# Nanobody substitutions against a HEAT repeat protein

The target is a HEAT repeat protein from Bacteroidota.

Target sequence: MCIDKVLSDIIAIKNGFQHILDGADGILSTYSKEQCFEFALELFKHEAYQARMLATTVLGRLATTNDDALYFLKEQVSTDENWRVQEMLAKAFDEVCKRRGYEMSLSLIEEWINDDNRM

Starting nanobody, numbered sequentially like the target: QVQLVESGGGLVQAGGSLRLSCAASGFTSGIYITHWYRQAPGKEREWVAAIYSISGSTHYADSVKGRFTISRDNAKNTVYLQMNSLKPEDTAVYYCNVEQLRRRGYFENYWGQGTQVTVSS

Co-folded model of the target and the binder:
Amino acid sequence: MCIDKVLSDIIAIKNGFQHILDGADGILSTYSKEQCFEFALELFKHEAYQARMLATTVLGRLATTNDDALYFLKEQVSTDENWRVQEMLAKAFDEVCKRRGYEMSLSLIEEWINDDNRM
Amino acid sequence: QVQLVESGGGLVQAGGSLRLSCAASGFTSGIYITHWYRQAPGKEREWVAAIYSISGSTHYADSVKGRFTISRDNAKNTVYLQMNSLKPEDTAVYYCNVEQLRRRGYFENYWGQGTQVTVSS
Repeated sequence: MCIDKVLSDIIAIKNGFQHILDGADGILSTYSKEQCFEFALELFKHEAYQARMLATTVLGRLATTNDDALYFLKEQVSTDENWRVQEMLAKAFDEVCKRRGYEMSLSLIEEWINDDNRM
Repeated sequence: QVQLVESGGGLVQAGGSLRLSCAASGFTSGIYITHWYRQAPGKEREWVAAIYSISGSTHYADSVKGRFTISRDNAKNTVYLQMNSLKPEDTAVYYCNVEQLRRRGYFENYWGQGTQVTVSS
């Protein structure tokens, strides 16, 4: 799976999100978790909202077991002004809650809110 | 603490080549992006190139594509910028910058002191 090919394919499609989910599944099945995390960071710097949606989806899957991915969603992805990226973020948090358990996820969310107040 | 030391700058005639090095110390493993920036006298600092720590993915400013190559030697904790077909407009102080992913989703930025590149016509 070539990341540039996945990116090219998803940018061509303006509506829906299944192509984003399929791209994320391809990346996550092909590369190590650390590689996937770095690819997501690279994708999140992209101008195309579809690339940032893909990044958010990959990060959401990683965040079920990786705290740094979860914090990146909270600190960086949460600030994205694109409403479709925010919809993908909500889906990512829902997946984290289902996989990690509700109480653990709430604790992390409260911690993030308190950090924002320090700013 | 990450510390960065650039080297390899100097005076070269137009059309020539130089290889810059950015040696990192105090570095921890993980995700980081190494950048080269440059700043000519009286101008704003300009991004030049980047390399990602895990995948080795590389990116270049349009002004240097095809002439400059960024690479990494993990054993030496050193990132290189190979600069070919140099032009007088490439004259600048070149800075190494590392964006390291930290806890809580922040990137920390570290900068070297810079190395001078002068391209004579």

All structures and binding effects here are computed estimates that only experiments could confirm.

## Candidate 1

In CDR2, Y52 rests against target E38 and E42, while S53 hydrogen-bonds to E38 through backbone and side chain. What happens to binding with Y52V and S53N?

Prediction: It gets much weaker than for the parent sequence (the best design so far), which stays. No reliable binding arrangement emerges. Losing the broad aromatic ring may matter, but the substitutions are not separated.

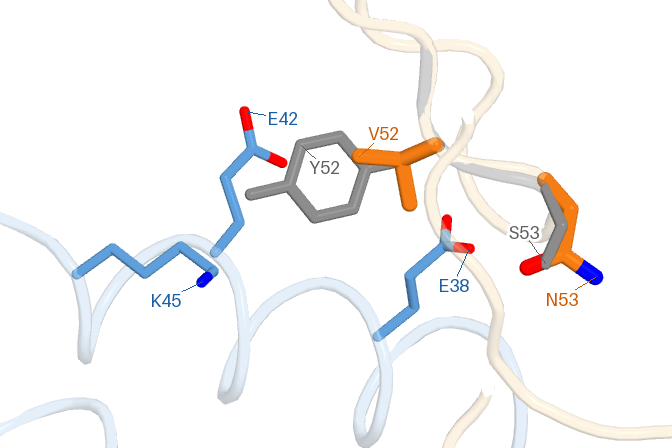
Y52V and S53N overlaid on the parent's pose near target E38, E42 and K45, with old side chains gray, new ones orange and target residues blue. Here and below, any dashes link polar atoms that lie close in one sampled model; a bond that most other predictions lack is treated as absent in the text.

## Candidate 2

CDR2's H59 lies against target E42 and hydrogen-bonds to it. Does H59K bind better or worse than the parent sequence?

Prediction: Far worse, with no dependable placement, so H59 stays. Lysine complements glutamate's charge, but its flexible chain may not reproduce the ring's fit.

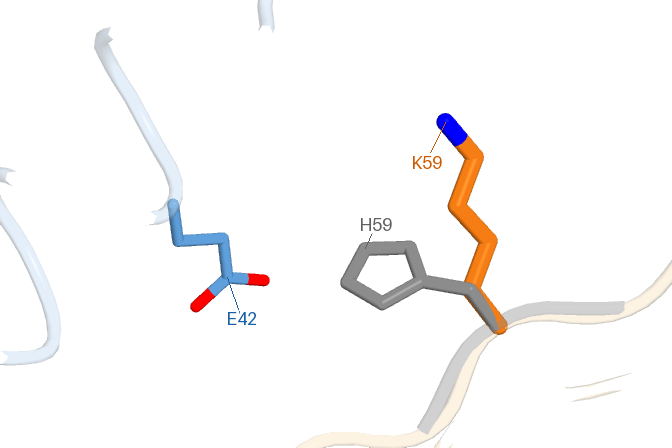
H59K overlaid on the parent's pose beside target E42.

## Candidate 3

Binder S53 makes two kinds of hydrogen bond to target E38, backbone and side-chain. Does S53G compromise recognition?

Prediction: Yes, severely, and it is dropped. The complex becomes uncertain, perhaps because glycine loosens the backbone that holds E38.

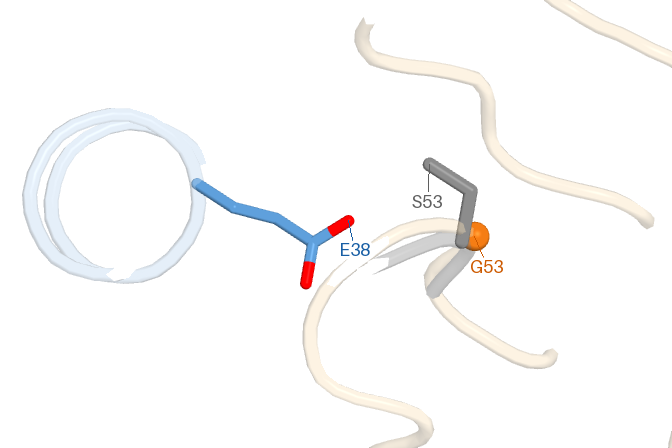
S53G overlaid on the parent's pose beside target E38.

## Candidate 4

CDR2's I54 covers target E34, Q35 and E38, with a backbone hydrogen bond to E38. Briefly: I54G and binding?

Prediction: It is greatly impaired, so I54 stays. No convincing pose remains, probably because glycine offers no side chain to lay along this helix.

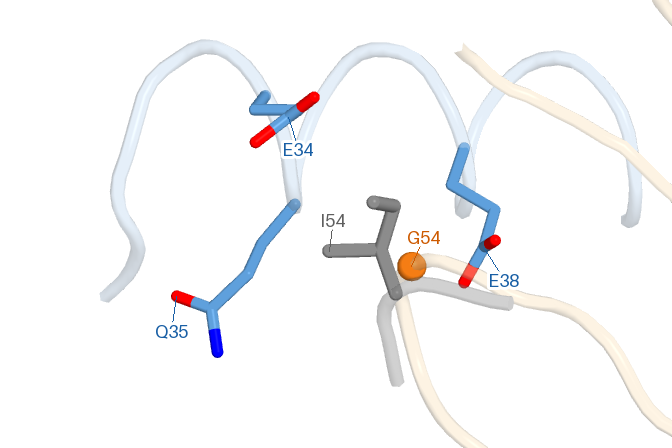
I54G overlaid on the parent's pose near target E34, Q35 and E38.

## Candidate 5

CDR2's G56 has no lasting target contact. What happens to binding with G56L?

Prediction: It weakens, and G56 stays. The variant has no trustworthy pose. Contacts do not explain this, though the turn may need backbone angles that glycine adopts easily.

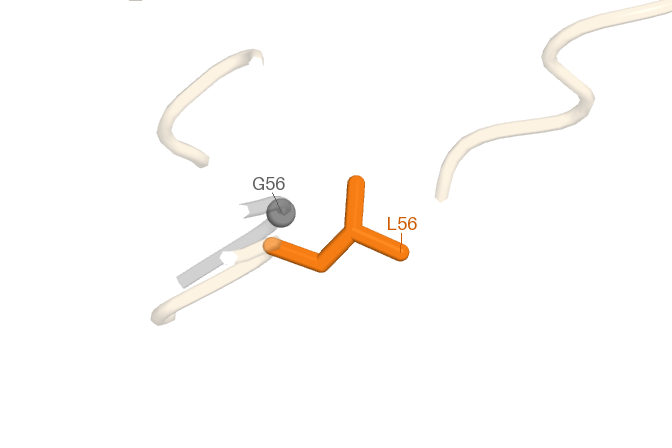
G56L, with no target residue close enough to draw.

## Candidate 6

CDR1's I31 sits against target F37 and E38. Would I31T bind better or worse than the parent sequence?

Prediction: Much worse, so I31 stays. Docking becomes unreliable, plausibly because the smaller, polar threonine is a poor partner for F37's nonpolar ring.

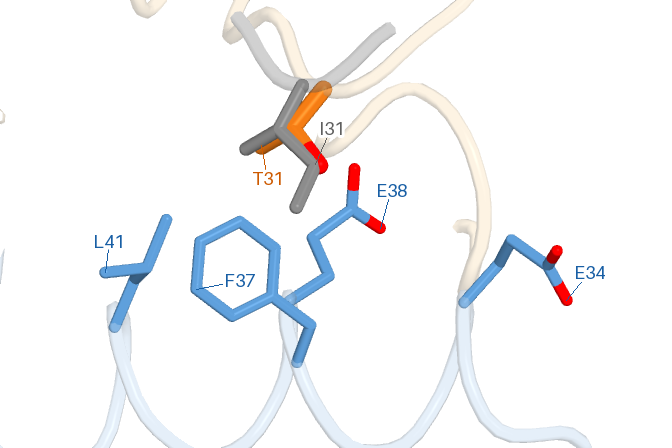
I31T near target E34, F37, E38 and L41.

## Candidate 7

CDR3's Y106 makes no consistent contact with the target. Does Y106E compromise recognition?

Prediction: Yes, badly, and it is discarded. No credible pose forms. The ring may support the loop, or the acidic target surface may repel an added negative charge.

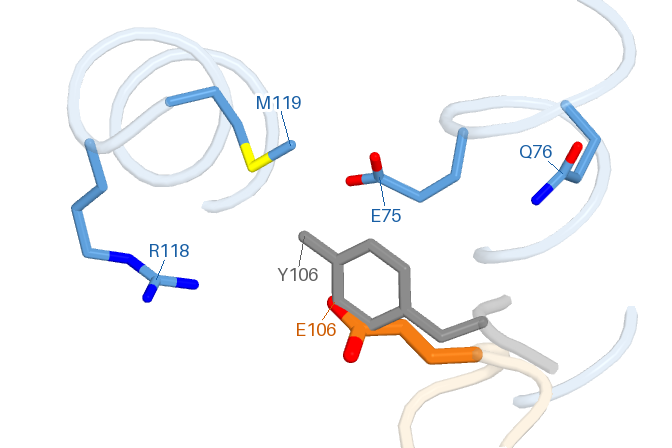
Y106E overlaid on the parent's pose near target E75, Q76, R118 and M119.

## Candidate 8

Y106F removes only the hydroxyl from that same CDR3 tyrosine, which has no stable target partner. Its effect on binding?

Prediction: Essentially none, and the parent sequence stands. Phenylalanine makes no regular contact either, suggesting that an uncharged ring suffices here.

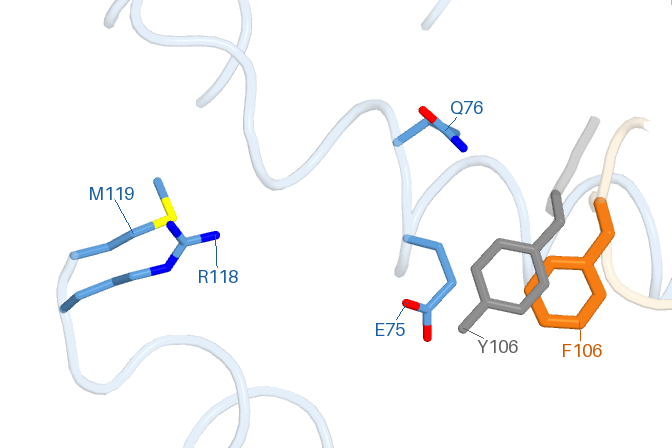
Y106F near target E75, Q76, R118 and M119.

## Candidate 9

Binder I54 contacts target E34, Q35 and E38, while CDR3's F107 leans on target L41 and F72. What happens to binding with I54G and F107L?

Prediction: It falls sharply, and neither is kept. The pose is unresolved. I54G does this alone, so the effect of F107L is unknown.

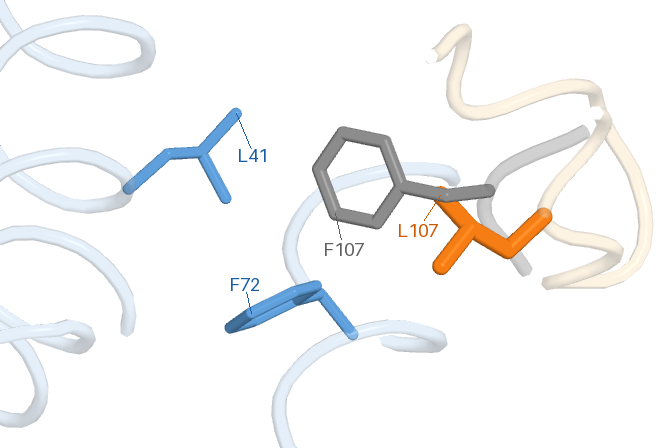
F107L overlaid on the parent's pose near target L41 and F72.

## Candidate 10

Binder Y52 touches target E38 and E42, and S53 hydrogen-bonds to E38. Does Y52W with S53H bind better or worse than the parent sequence?

Prediction: Better, and this becomes the parent sequence. W52 spans target E38, L41, E42 and K45, while H53 retains only the backbone bond to E38. The larger ring may help by covering more helix, but neither substitution is tested alone.

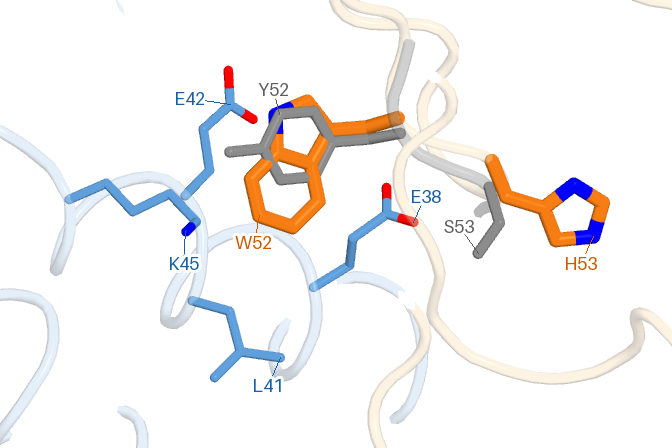
Y52W and S53H near target E38, L41, E42 and K45.

## Candidate 11

CDR2's S57 hydrogen-bonds to target E42. Does S57R compromise recognition?

Prediction: No, recognition improves greatly, and R57 joins the parent sequence. It forms salt bridges with target D4 and E42 and lies against F39 and E42. Binder R104 also gains a backbone hydrogen bond to target D68. Arginine's reach and positive charge probably let it link the two acidic residues.

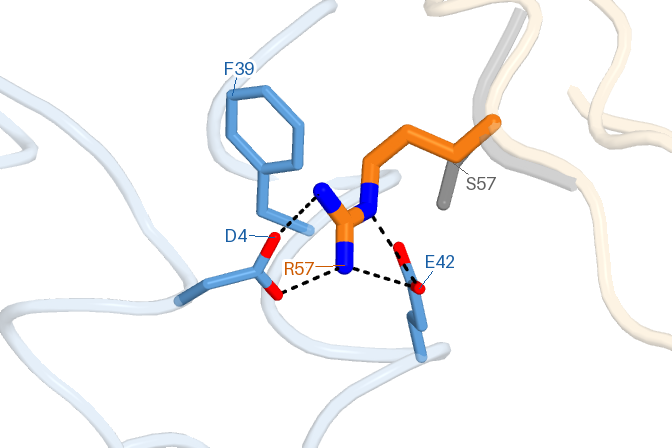
S57R near target D4, F39 and E42.

## Candidate 12

Binder H59 still hydrogen-bonds to target E42. Briefly: H59R and binding?

Prediction: It is strongly impaired, with no secure placement, so H59 stays. Lysine fares similarly, suggesting that this position favors histidine's compact shape over a long, positive chain.

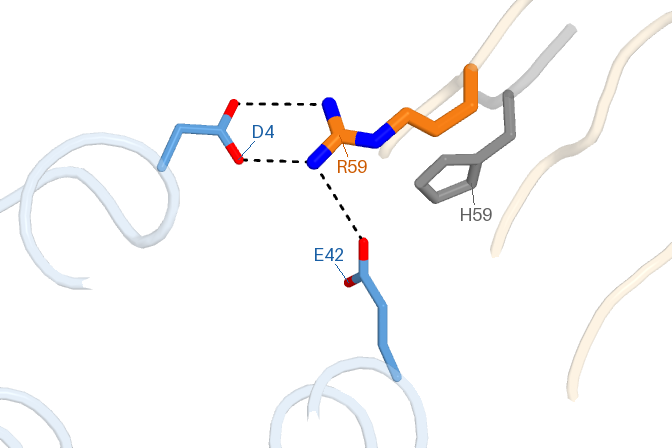
H59R near target D4 and E42.

## Candidate 13

CDR1's Y32 only grazes target E38. What happens to binding with Y32R?

Prediction: It gets much weaker, and Y32 stays. The binder no longer docks convincingly. So slight a contact hardly explains this, but the ring may brace the binder's loops.

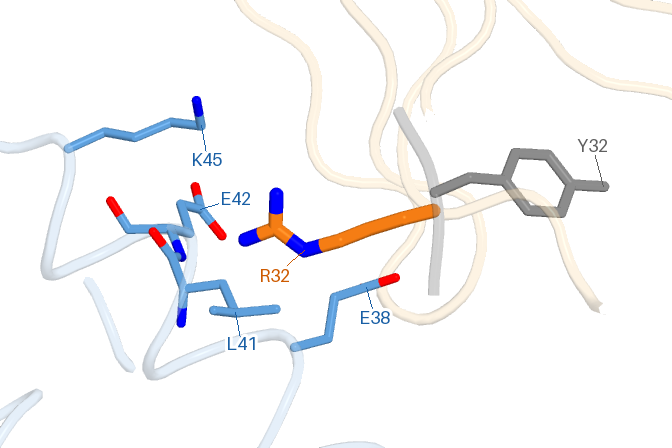
Y32R overlaid on the parent's pose near target E38, L41, E42 and K45.

## Candidate 14

Binder I54 covers target E34, Q35 and E38, and R57 bridges target D4 and E42. Is binding better or worse with I54L and R57S?

Prediction: Far worse, so neither is kept. L54 holds E34 and E38 but loses Q35, and S57 offers just a hydrogen bond to E42. Binder I31 gains contact with target E34, while F107 leaves target L41. Undoing candidate 11's salt bridges likely explains much of the drop, leaving I54L's share uncertain.

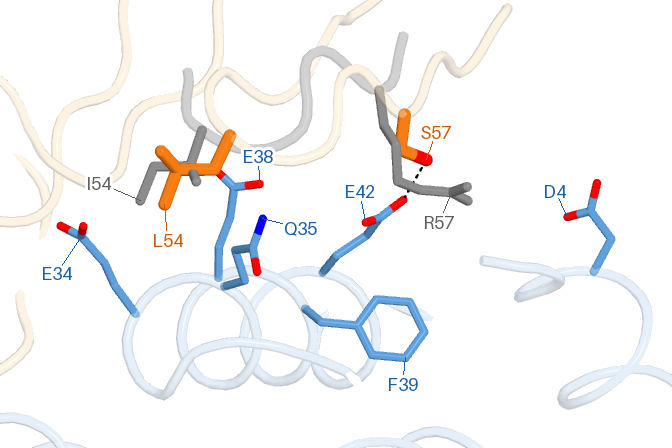
I54L and R57S near target D4, E34, Q35, E38, F39 and E42.

## Candidate 15

CDR3's L101 rests on target F37. Does L101M compromise recognition?

Prediction: Yes, substantially, so L101 stays. Methionine touches both F37 and target F72, so the contacts do not explain the loss. Branched leucine may simply fit more snugly.

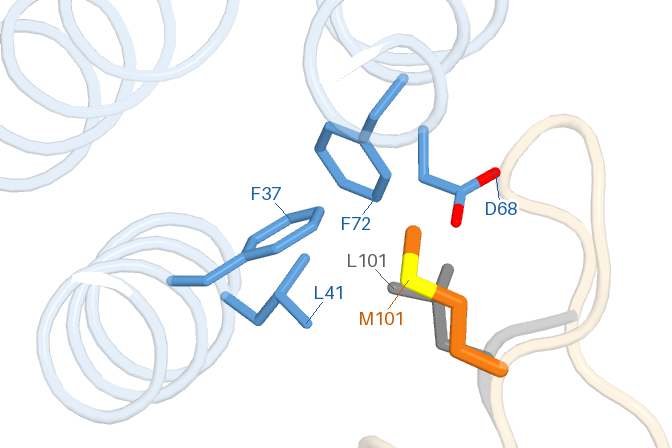
L101M near target F37, L41, D68 and F72.

## Candidate 16

CDR2's S55 touches target F39 and hydrogen-bonds to E38 through backbone and side chain. Briefly: S55L and binding?

Prediction: It improves, and L55 enters the parent sequence. Leucine keeps the backbone bond and nestles against target Y31, Q35 and F39. Covering this partly aromatic patch probably outweighs the lost hydroxyl bond.

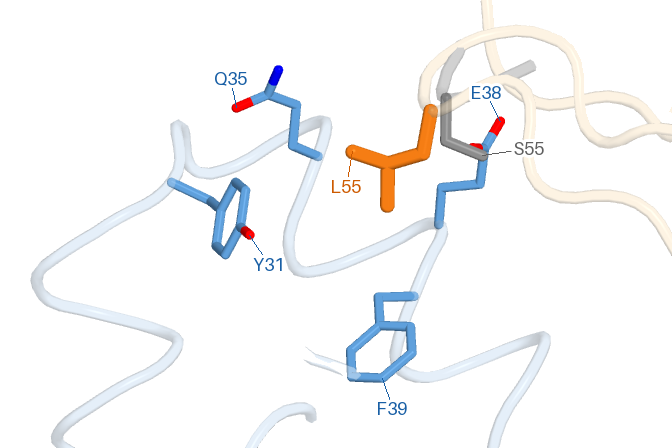
S55L near target Y31, Q35, E38 and F39.

## Candidate 17

Binder I54 lies along target E34, Q35 and E38, while R57 pairs with target D4 and E42. What happens to binding with I54G and R57E?

Prediction: It weakens drastically, and both are dropped. No reliable complex emerges. Glutamate would be expected to repel D4 and E42, but I54G is already damaging alone in candidate 4, so the effects cannot be separated.

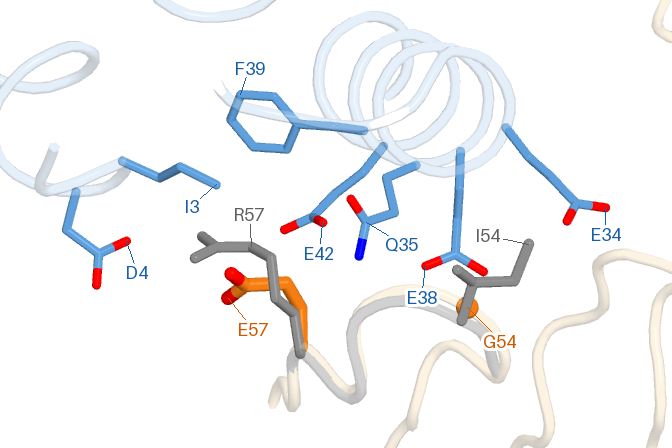
R57E and I54G overlaid on the parent's pose near target I3, D4, E34, Q35, E38, F39 and E42.

## Candidate 18

CDR3's G105 lightly brushes target D68, Y71, F72 and Q76. Does G105M bind better or worse than the parent sequence?

Prediction: About the same, and G105 stays. Methionine presses against target F37, L41, D68, Y71 and F72. However, binder E99 loses its salt bridge to target K45 and L101 loses contact with F37, so gains and losses may cancel.

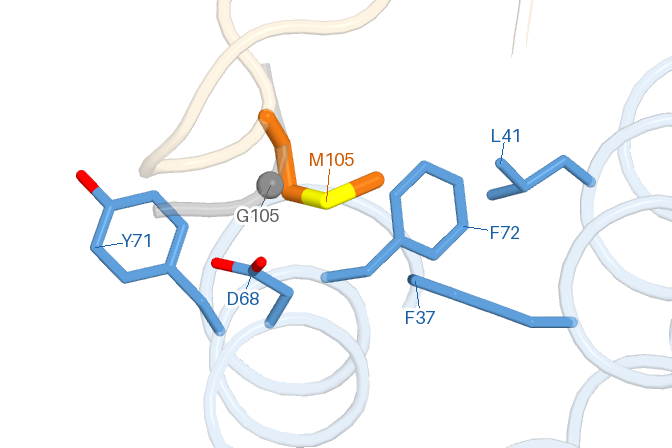
G105M near target F37, L41, D68, Y71 and F72.

## The best design

The best design carries Y52W, S53H, S55L and S57R. It is predicted to bind far better than the starting nanobody, with a confidently modelled interface.

Final sequence: QVQLVESGGGLVQAGGSLRLSCAASGFTSGIYITHWYRQAPGKEREWVAAIWHILGRTHYADSVKGRFTISRDNAKNTVYLQMNSLKPEDTAVYYCNVEQLRRRGYFENYWGQGTQVTVSS

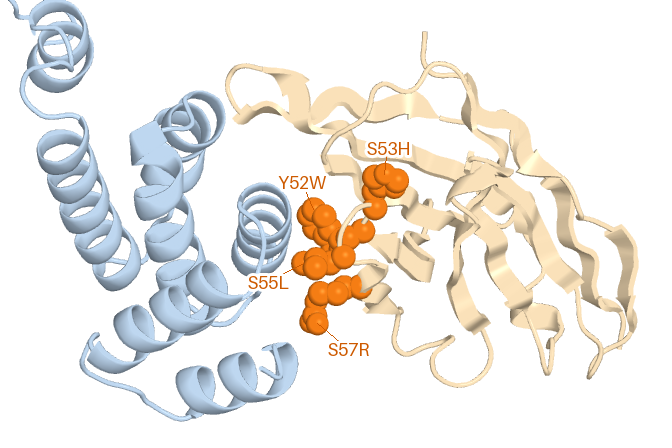
The final complex, with the target pale blue, the binder pale orange and side chains that differ from the start as orange spheres.

## What this target wants

The predictions favor a CDR2 fitted closely to the target helix running from E34 to K45. The backbone at binder positions 53 to 55 hydrogen-bonds to target E38. Around it, the preferred side chains are tryptophan at 52 (tested together with histidine at 53), isoleucine at 54, and leucine at 55 against target Y31 and F39. The largest single predicted gain comes from arginine at 57, bridging target D4 and E42, while position 59 favors histidine beside E42.

Outside CDR2, the predictions favor branched nonpolar residues at binder positions 31 and 101, covering target F37 and L41. Binder E99 pairs with target K45, and R104 meets target D68 and Y71.

They disfavor glycine at binder positions 53 or 54, threonine at 31, methionine at 101 and long positive chains at 32 or 59, despite the acidic surface. Residues with little direct contact also appear worth preserving: G56, Y32 and an aromatic ring at 106. Extra contacts alone, as at 101 and 105, do not ensure better predicted binding.